# Fitting a minibinder to a Vibrio protein

The surface covered by this binder runs from a group of strands, across a loop, to a helical stretch. It belongs to an Up-regulated in Daf-2 domain-containing protein from Vibrio, and the binder is a helical miniprotein of 66 residues. Every structure and binding outcome here comes from computation, not measurement.

Target sequence: MGKNTTTVKVLNKTGSHIEDIHFSHRYDEDSYDHGKLDNLENRAEATIGKAVYWTGFLRTGYDYWWIEFKRGGKIYTCKANFYCYLTASDAKDGGPVVLELHEDKMVVVPPKSSSCSVRLYESAQLLQMITESHEKSGLSDAGEEQDESKKACMID

Starting binder: QKDVYFLYWFLQSNPDNYKEIIRKMSKDDLERLAAMFAAERLDGNGKLSKQEEAIVDEVLKELKKQ

Structure prediction before any mutation:
């Protein structure tokens, strides 16, 4: 019980080749893991790094996961604060955590604990939406209606 | 290219210095960071904290300068 290290793998289920794959895992202020893969073919799996986490009575942090990758010339990503627990059972098993990348979501798959899913968005569209929202807020005294969620939802 | 997740966390952990940090960031990092905050807004409850909004405002302001 205590400090654990697990292998992190990426499994490409997007339907096409992906590039410039970056993952991050954060447990607390002092524990941050990251890794990179240059390329991964559809249906292929490869090690991308490791994750350090704590379990048991003195657990004080949380397992946050993040991904960014290129597919068909477009960058896809998820929110930063995506939570998926690693448990003492995962540590005892010793198997890897697999990050499954799909067309519209990432599924974090621990060796024993339940999987967790998060939506993927096209980064350029996210940038456009927040830039437009900011410009509109800067020009409006009354708080104009924004249709940001409609635009973003069309990616998924 | 770079892991913008670290920057996302780092800026929020440095509330007295985040503007100075943002002014030193590359255009590419600023764009990806802005997208990350946009994803938080869309996937969450559609709302960022006051601190997060302040960071986004500074990021987008810096992007206009570059």
């Amino acid at each position: 019980m205590g400090k654990n290290t697990t292998t992190v793998k990426v499994l490409n289920k997007t339907g096409s080749h992906i590039e410039d794959i970056h993952f991050s895992h954060r447990y607390d202020e002092d524990s941050y893991d990251h890794g990179k893969l240059d390329n991964l073919e559809n249906r292929a799996e490869a090690t991308i790094g490791k994750a350090v986490y704590w379990t048991g009575f003195l657990r004080t942090g949380y397992d946050y996961w993040w991904i960014e990758f290129k597919r068909g010339g477009k960058i896809y990503t998820c929110k930063a604060n995506f939570y998926c627990y690693l448990t003492a059972s995962d540590a005892k098993d010793g198997g890897p955590v697999v990050l499954e990348l799909h067309e519209d979501k990432m599924v974090v798959v621990p060796p024993k604990s339940s999987s967790c899913s998060v939506r993927l968005y096209e980064s350029a569209q996210l940038l456009q939406m927040i830039t437009e929202s900011h410009e509109k807020s800067g020009l409006s005294d009354a708080g104009e209606e924004q249709d940001e969620s409609k635009k973003a939802c069309m990616i998924d | 290219q770079k892991d913008v997740y670290f920057l996302y966390w780092f800026l929020q952990s440095n509330p007295d210095n985040y503007k100075e940090i943002i002014r030193k960031m590359s255009k590419d990092d600023l764009e990806r960071l802005a997208a990350m905050f946009a994803a938080e807004r869309l996937d969450g409850n559609g709302k960022l904290s006051k601190q997060e909004e302040a960071i986004v405002d500074e990021v987008l302001k810096e992007l206009k300068k570059q």

Each mutant is made from, and compared with, the best design so far, called the template. Replacements always refer to the binder.

## 1. K64E

Binder K64, in helix 4, only grazes target E135. Does K64E weaken the interaction?

No, predicted binding is essentially unaffected, and the template stays. The glutamate brushes target H134, while binder W9 picks up target N81. This position is probably too peripheral for a charge reversal to matter.

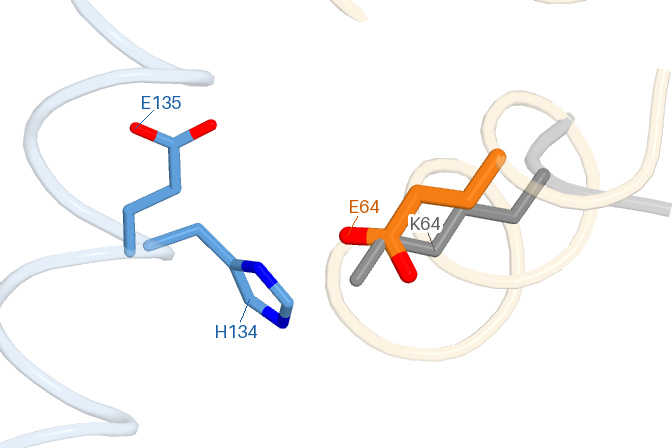
K64E near target H134 and E135, with the old side chain gray, the new one orange and target residues blue. The close-ups each come from a single predicted structure, whose polar contacts are dashed; only those that persist from model to model count as bonds in the text.

## 2. F6M

Binder F6, in helix 1, rests against target Y32. If we introduced F6M, should we expect an improvement?

No, expect no meaningful change, so F6 remains. Methionine covers the same tyrosine, suggesting that this contact does not require an aromatic ring.

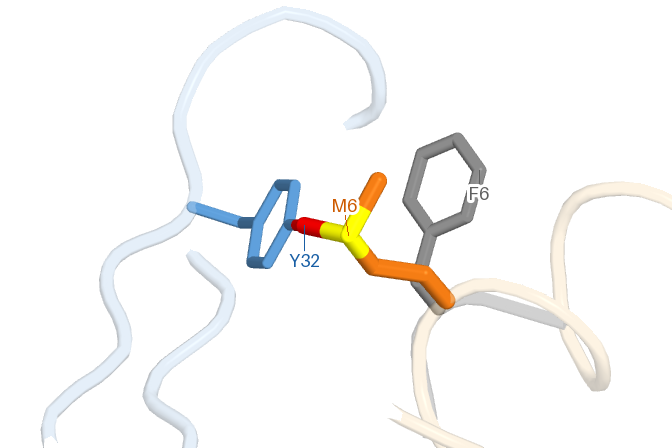
F6M beside target Y32.

## 3. E31R/M36R

In binder helix 3, E31 lies against target L127, and M36 against target W66 and A80. Will E31R/M36R keep, gain or lose binding?

It is likely to lose a great deal and is discarded. R31 still reaches target L127, but R36 loses target W66, and binder Y5 and Y8 come away from target A80. A charge may fit poorly in methionine's nonpolar surroundings, although the pair leaves the cause uncertain.

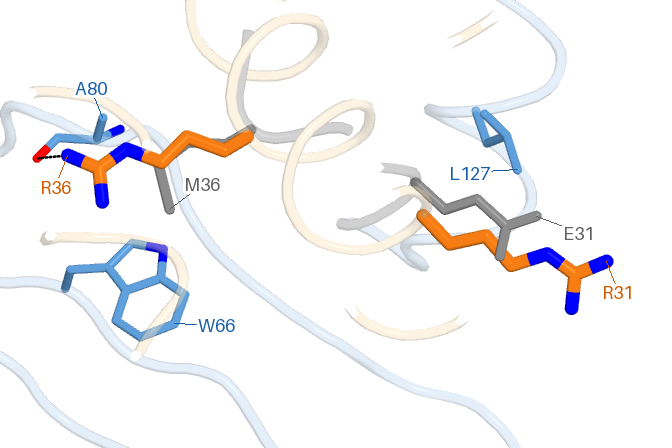
E31R/M36R with target W66, A80 and L127.

## 4. R32Q/K64W

Binder R32, in helix 3, forms a salt bridge with target E68, and binder K64 skims target E135. Does R32Q/K64W weaken the interaction?

No, the prediction is about level, and the template is retained. Q32 hydrogen-bonds to target E68, W64 leans on target E135, and binder W9 gains target Y32, Y64 and N81. The salt bridge seems replaceable, unless the added packing masks its loss.

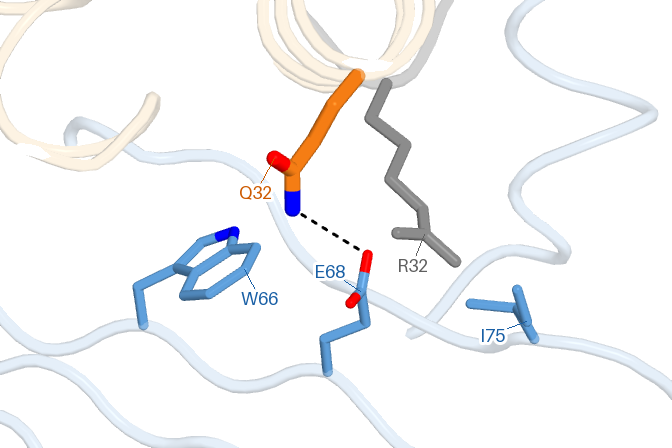
R32Q with target W66, E68 and I75.

## 5. D28S

Binder D28, in helix 3, has no lasting contact with the target. Should we expect D28S to improve the binder?

No, predicted binding hardly moves, and D28 stays. Serine also makes no consistent contact, which probably explains the indifference.

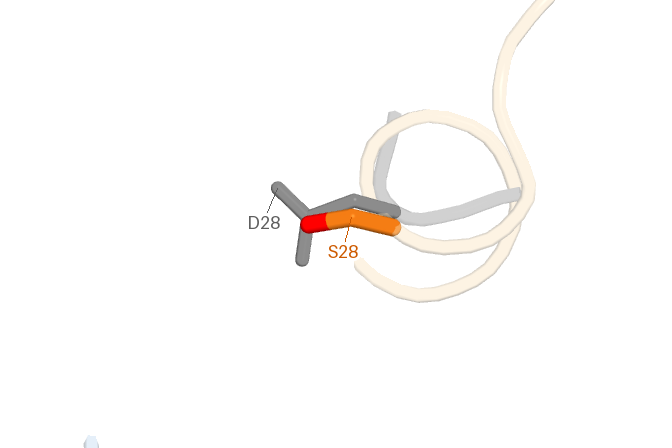
D28S, with no target residue near enough to draw.

## 6. E40Q

Binder E40, in helix 3, sits against target K79 and N81 and hydrogen-bonds to the backbone of target A80 and N81. Is E40Q expected to keep, gain or lose binding?

It is likely to gain, and it becomes the template. Q40 keeps only the packing on target N81, while binder W9 spreads onto target Y32, Y64 and N81. A neutral amide may be cheaper to strip of water than a carboxylate. The contacts alone do not explain the gain, since W9 shifts the same way in mutant 4 without benefit.

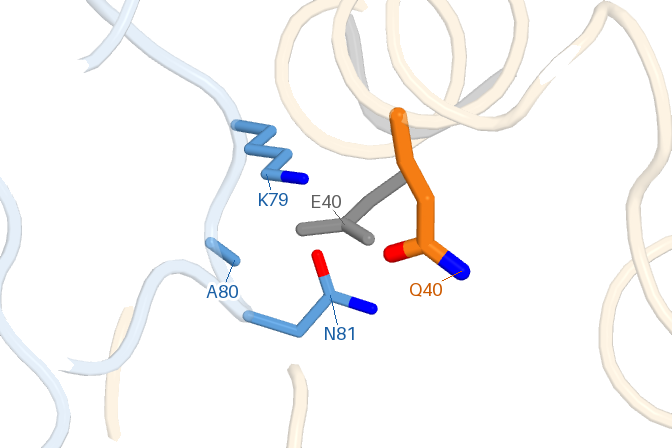
E40Q beside target K79, A80 and N81.

## 7. Q40L/D43P

Binder Q40 touches target N81, and D43, farther along helix 3, forms a salt bridge with target K79. Does Q40L/D43P weaken the interaction?

Yes, predicted binding falls sharply, and the pair is dropped. L40 moves to target A80, P43 holds no stable contact, and binder W9 loses target Y32 and Y64. Proline lacks a backbone amide hydrogen and may distort the helix, but leucine could also contribute.

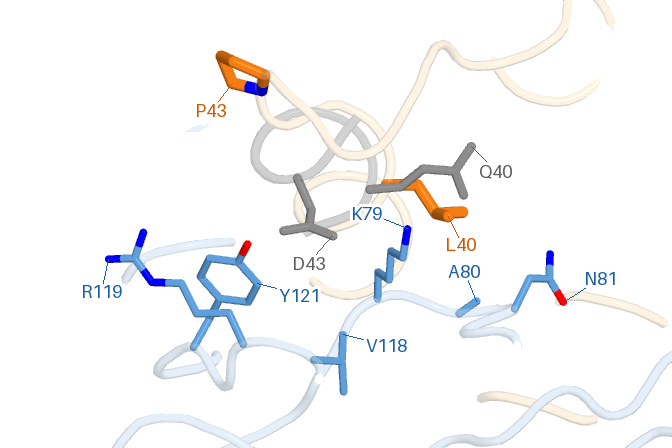
Q40L/D43P with target K79, A80, N81 and Y121.

## 8. Y8H/A34D

Binder Y8, in helix 1, covers target A80, while binder A34, in helix 3, lightly touches target L127 and I130. If we introduced Y8H/A34D, should we expect an improvement?

No, expect a steep decline, so the template stands. The binder cannot be placed reliably, leaving no new contacts to interpret. A smaller, more polar ring and a charge beside hydrophobic residues are both plausible causes.

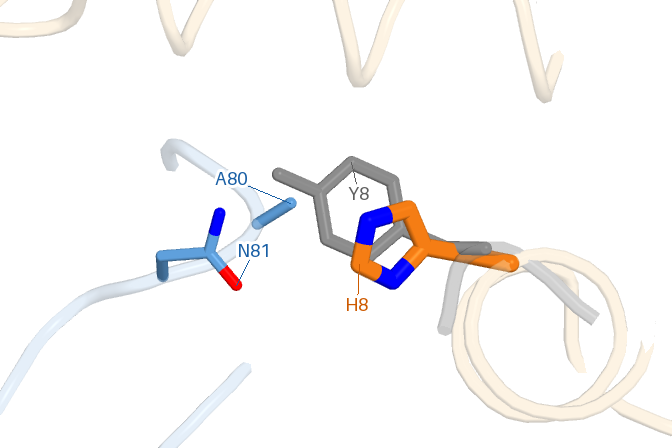
Y8H with target A80 and N81.

## 9. D43E

Binder D43 lies against target K79 and pairs with its charge. Will the longer acid in D43E keep, gain or lose binding?

It is likely to keep it, and the template is unchanged. E43 gives up the salt bridge but still touches target K79, and it adds packing and a hydrogen bond with target Y121. The two polar arrangements appear interchangeable.

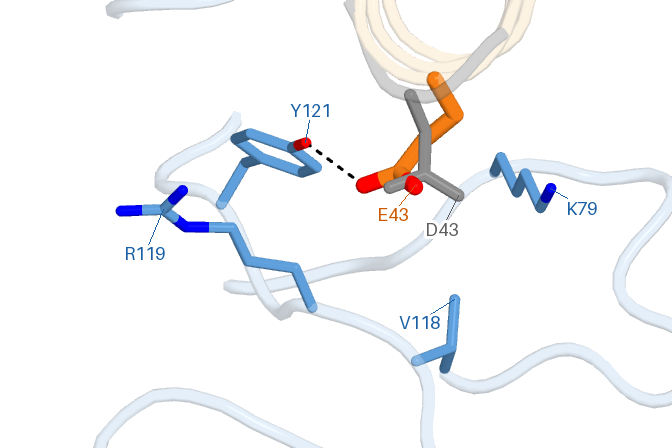
D43E with target K79, V118, R119 and Y121.

## 10. E31P

Binder E31 meets target L127 from early in helix 3. Does E31P weaken the interaction?

No, the computed interaction is much the same, and E31 stays. Proline only brushes target L127, so this contact probably contributes little. That points toward M36R as the problem in mutant 3, without proving it.

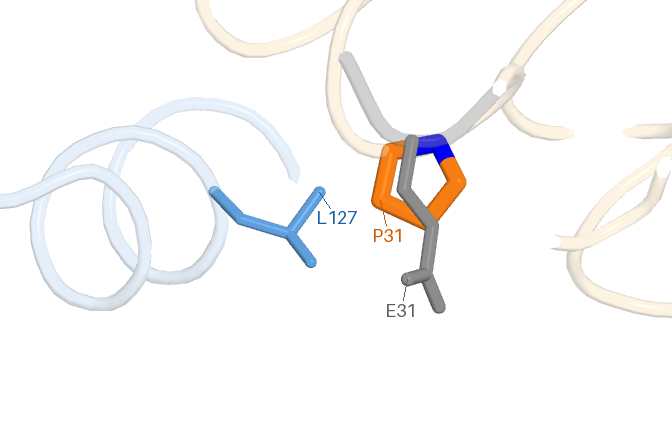
E31P beside target L127.

## 11. Y5F

Binder Y5, in helix 1, nestles among target S24, R26, Y32, W66 and A80, and hydrogen-bonds to that alanine's backbone. Should we expect Y5F to improve the binder?

No, expect no real difference, so tyrosine remains. Phenylalanine loses the hydrogen bond but keeps those neighbours and adds target H25 and Y64. The ring seems to matter more than the hydroxyl.

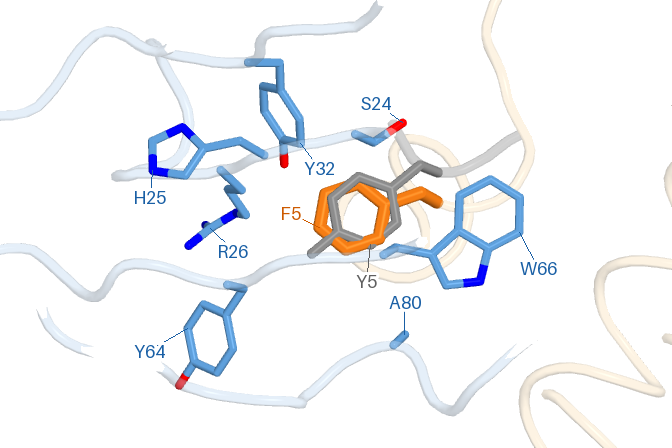
Y5F among target S24, R26, Y32, W66 and A80.

## 12. L42F/L60M

Binder L42, in helix 3, touches target Y121 and M129, and binder L60, in helix 4, touches target I130 and H134. Is L42F/L60M expected to keep, gain or lose binding?

It is likely to keep it, and both leucines stay. F42 trades target Y121 for I130, while M60 adds target T131. This surface apparently accepts hydrophobic side chains of different shapes.

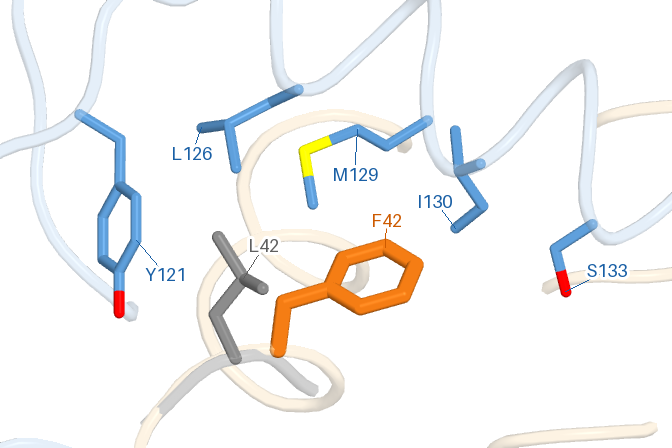
L42F with target Y121, M129 and I130.

## 13. D57Y

Binder D57, in helix 4, rests on target H134 and hydrogen-bonds to it. Does D57Y weaken the interaction?

Yes, predicted binding weakens, and the replacement is rejected. Tyrosine still lies against the histidine but makes no hydrogen bond. That bond is the likelier contributor, since mutants 2 and 12 lose only the packing between these residues at no clear cost.

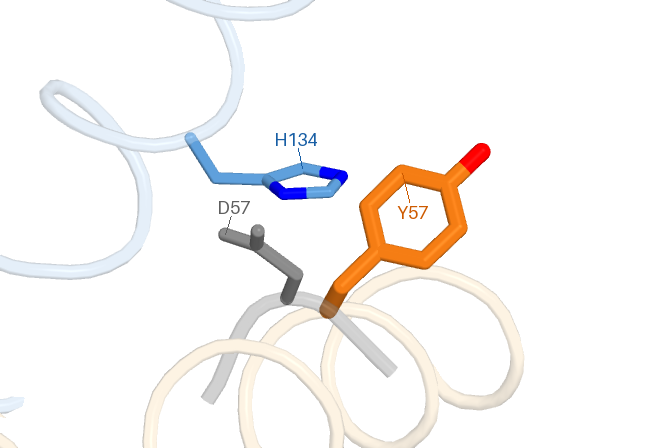
D57Y beside target H134.

## 14. W9D/L60N

Binder W9, in helix 1, spans target R26, Y32, Y64 and N81, while binder L60 covers target I130 and H134. If we introduced W9D/L60N, should we expect an improvement?

No, expect a large decline, and the template holds. D9 barely reaches target R26, and N60 has no persistent partner. These short polar side chains probably strip packing from both ends of the interface, though their shares cannot be separated.

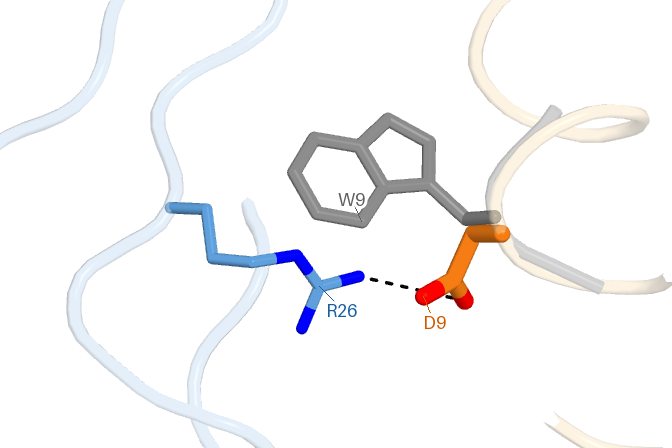
W9D near target R26, with the old binder laid onto the new pose.

## 15. F6I/A38L

Binder F6 leans on target Y32, and binder A38, in helix 3, on target L126 and I130. Will F6I/A38L keep, gain or lose binding?

It is likely to keep it, and neither replacement is carried forward. Both new side chains retain the old partners, although binder A35 loses target L126. There seems to be room for leucine at binder position 38, with no evident reward.

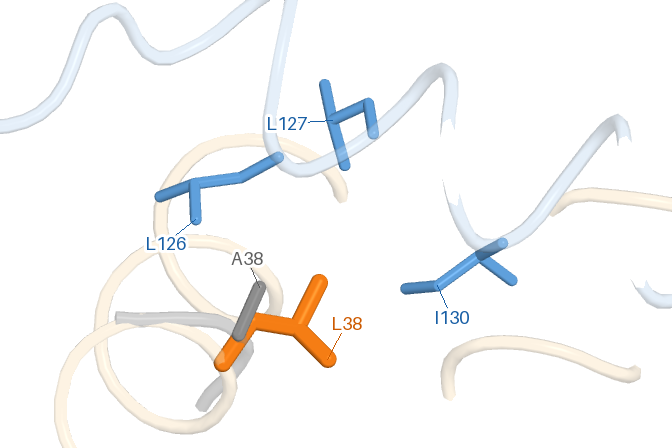
A38L with target L126, L127 and I130.

## 16. F6E/A35T

Binder F6 contacts target Y32, and binder A35, in helix 3, contacts target L126. Does F6E/A35T weaken the interaction?

No, the interaction is predicted to tighten, and this mutant becomes the template. E6 keeps target Y32 and both packs against and hydrogen-bonds to target H34, which binder Y5 now also touches. T35 reaches target S123, L126 and L127. The new polar bond and the fuller fit against the target helix could each help, and neither replacement is tested alone.

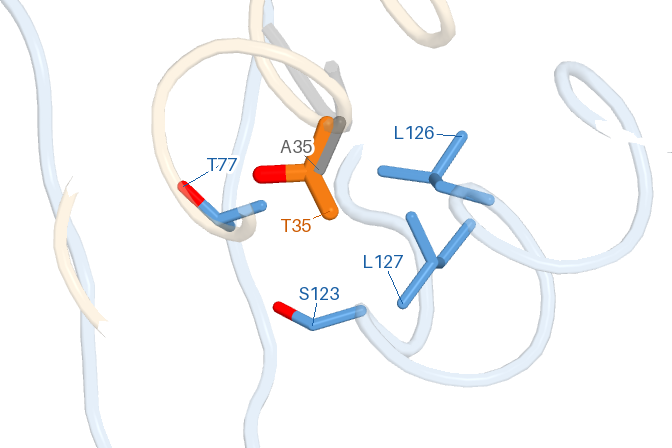
A35T with target T77, S123, L126 and L127.

## What this target wants from a binder

The best design carries F6E/A35T/E40Q. It is predicted to bind far better than the starting binder, with a confidently modelled interface.

Final binder: QKDVYELYWFLQSNPDNYKEIIRKMSKDDLERLATMFAAQRLDGNGKLSKQEEAIVDEVLKELKKQ

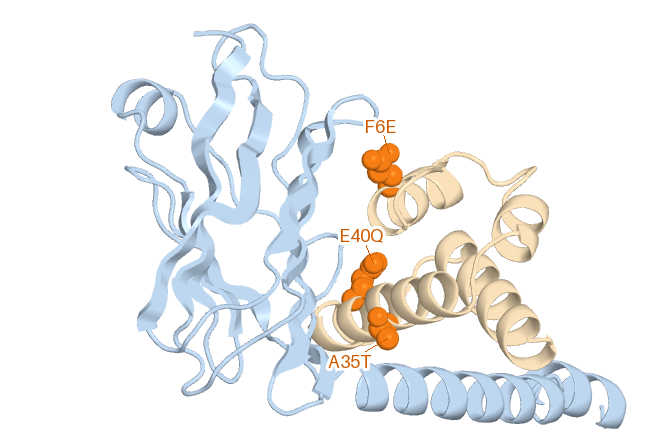
The final complex, with the target pale blue, the binder pale orange and side chains that differ from the start as orange spheres.

Over the target's strands and loop, the predictions favor large aromatic and nonpolar side chains. Binder Y5, Y8, W9 and M36 cover the patch formed by target R26, Y32, Y64, W66, A80 and N81, and phenylalanine serves equally at position 5. Along the target's helical stretch, they favor hydrophobic residues at binder positions 38, 42 and 60, facing target L126, M129 and I130, with some freedom in size.

Polar residues are favored at particular spots: neutral glutamine at binder position 40 beside target N81, aspartate at 57 bonding to target H134, and either acid at 43 near target K79 and Y121. Glutamate at binder position 6, reaching target H34, is favored together with threonine at 35. Binder positions 28, 31 and 64 appear permissive.

The predictions argue against tyrosine at binder position 57. They also suggest avoiding charged or smaller polar side chains at binder positions 8, 9, 34, 36 and 60, and leucine at 40 with proline at 43, although those warnings all rest on paired replacements.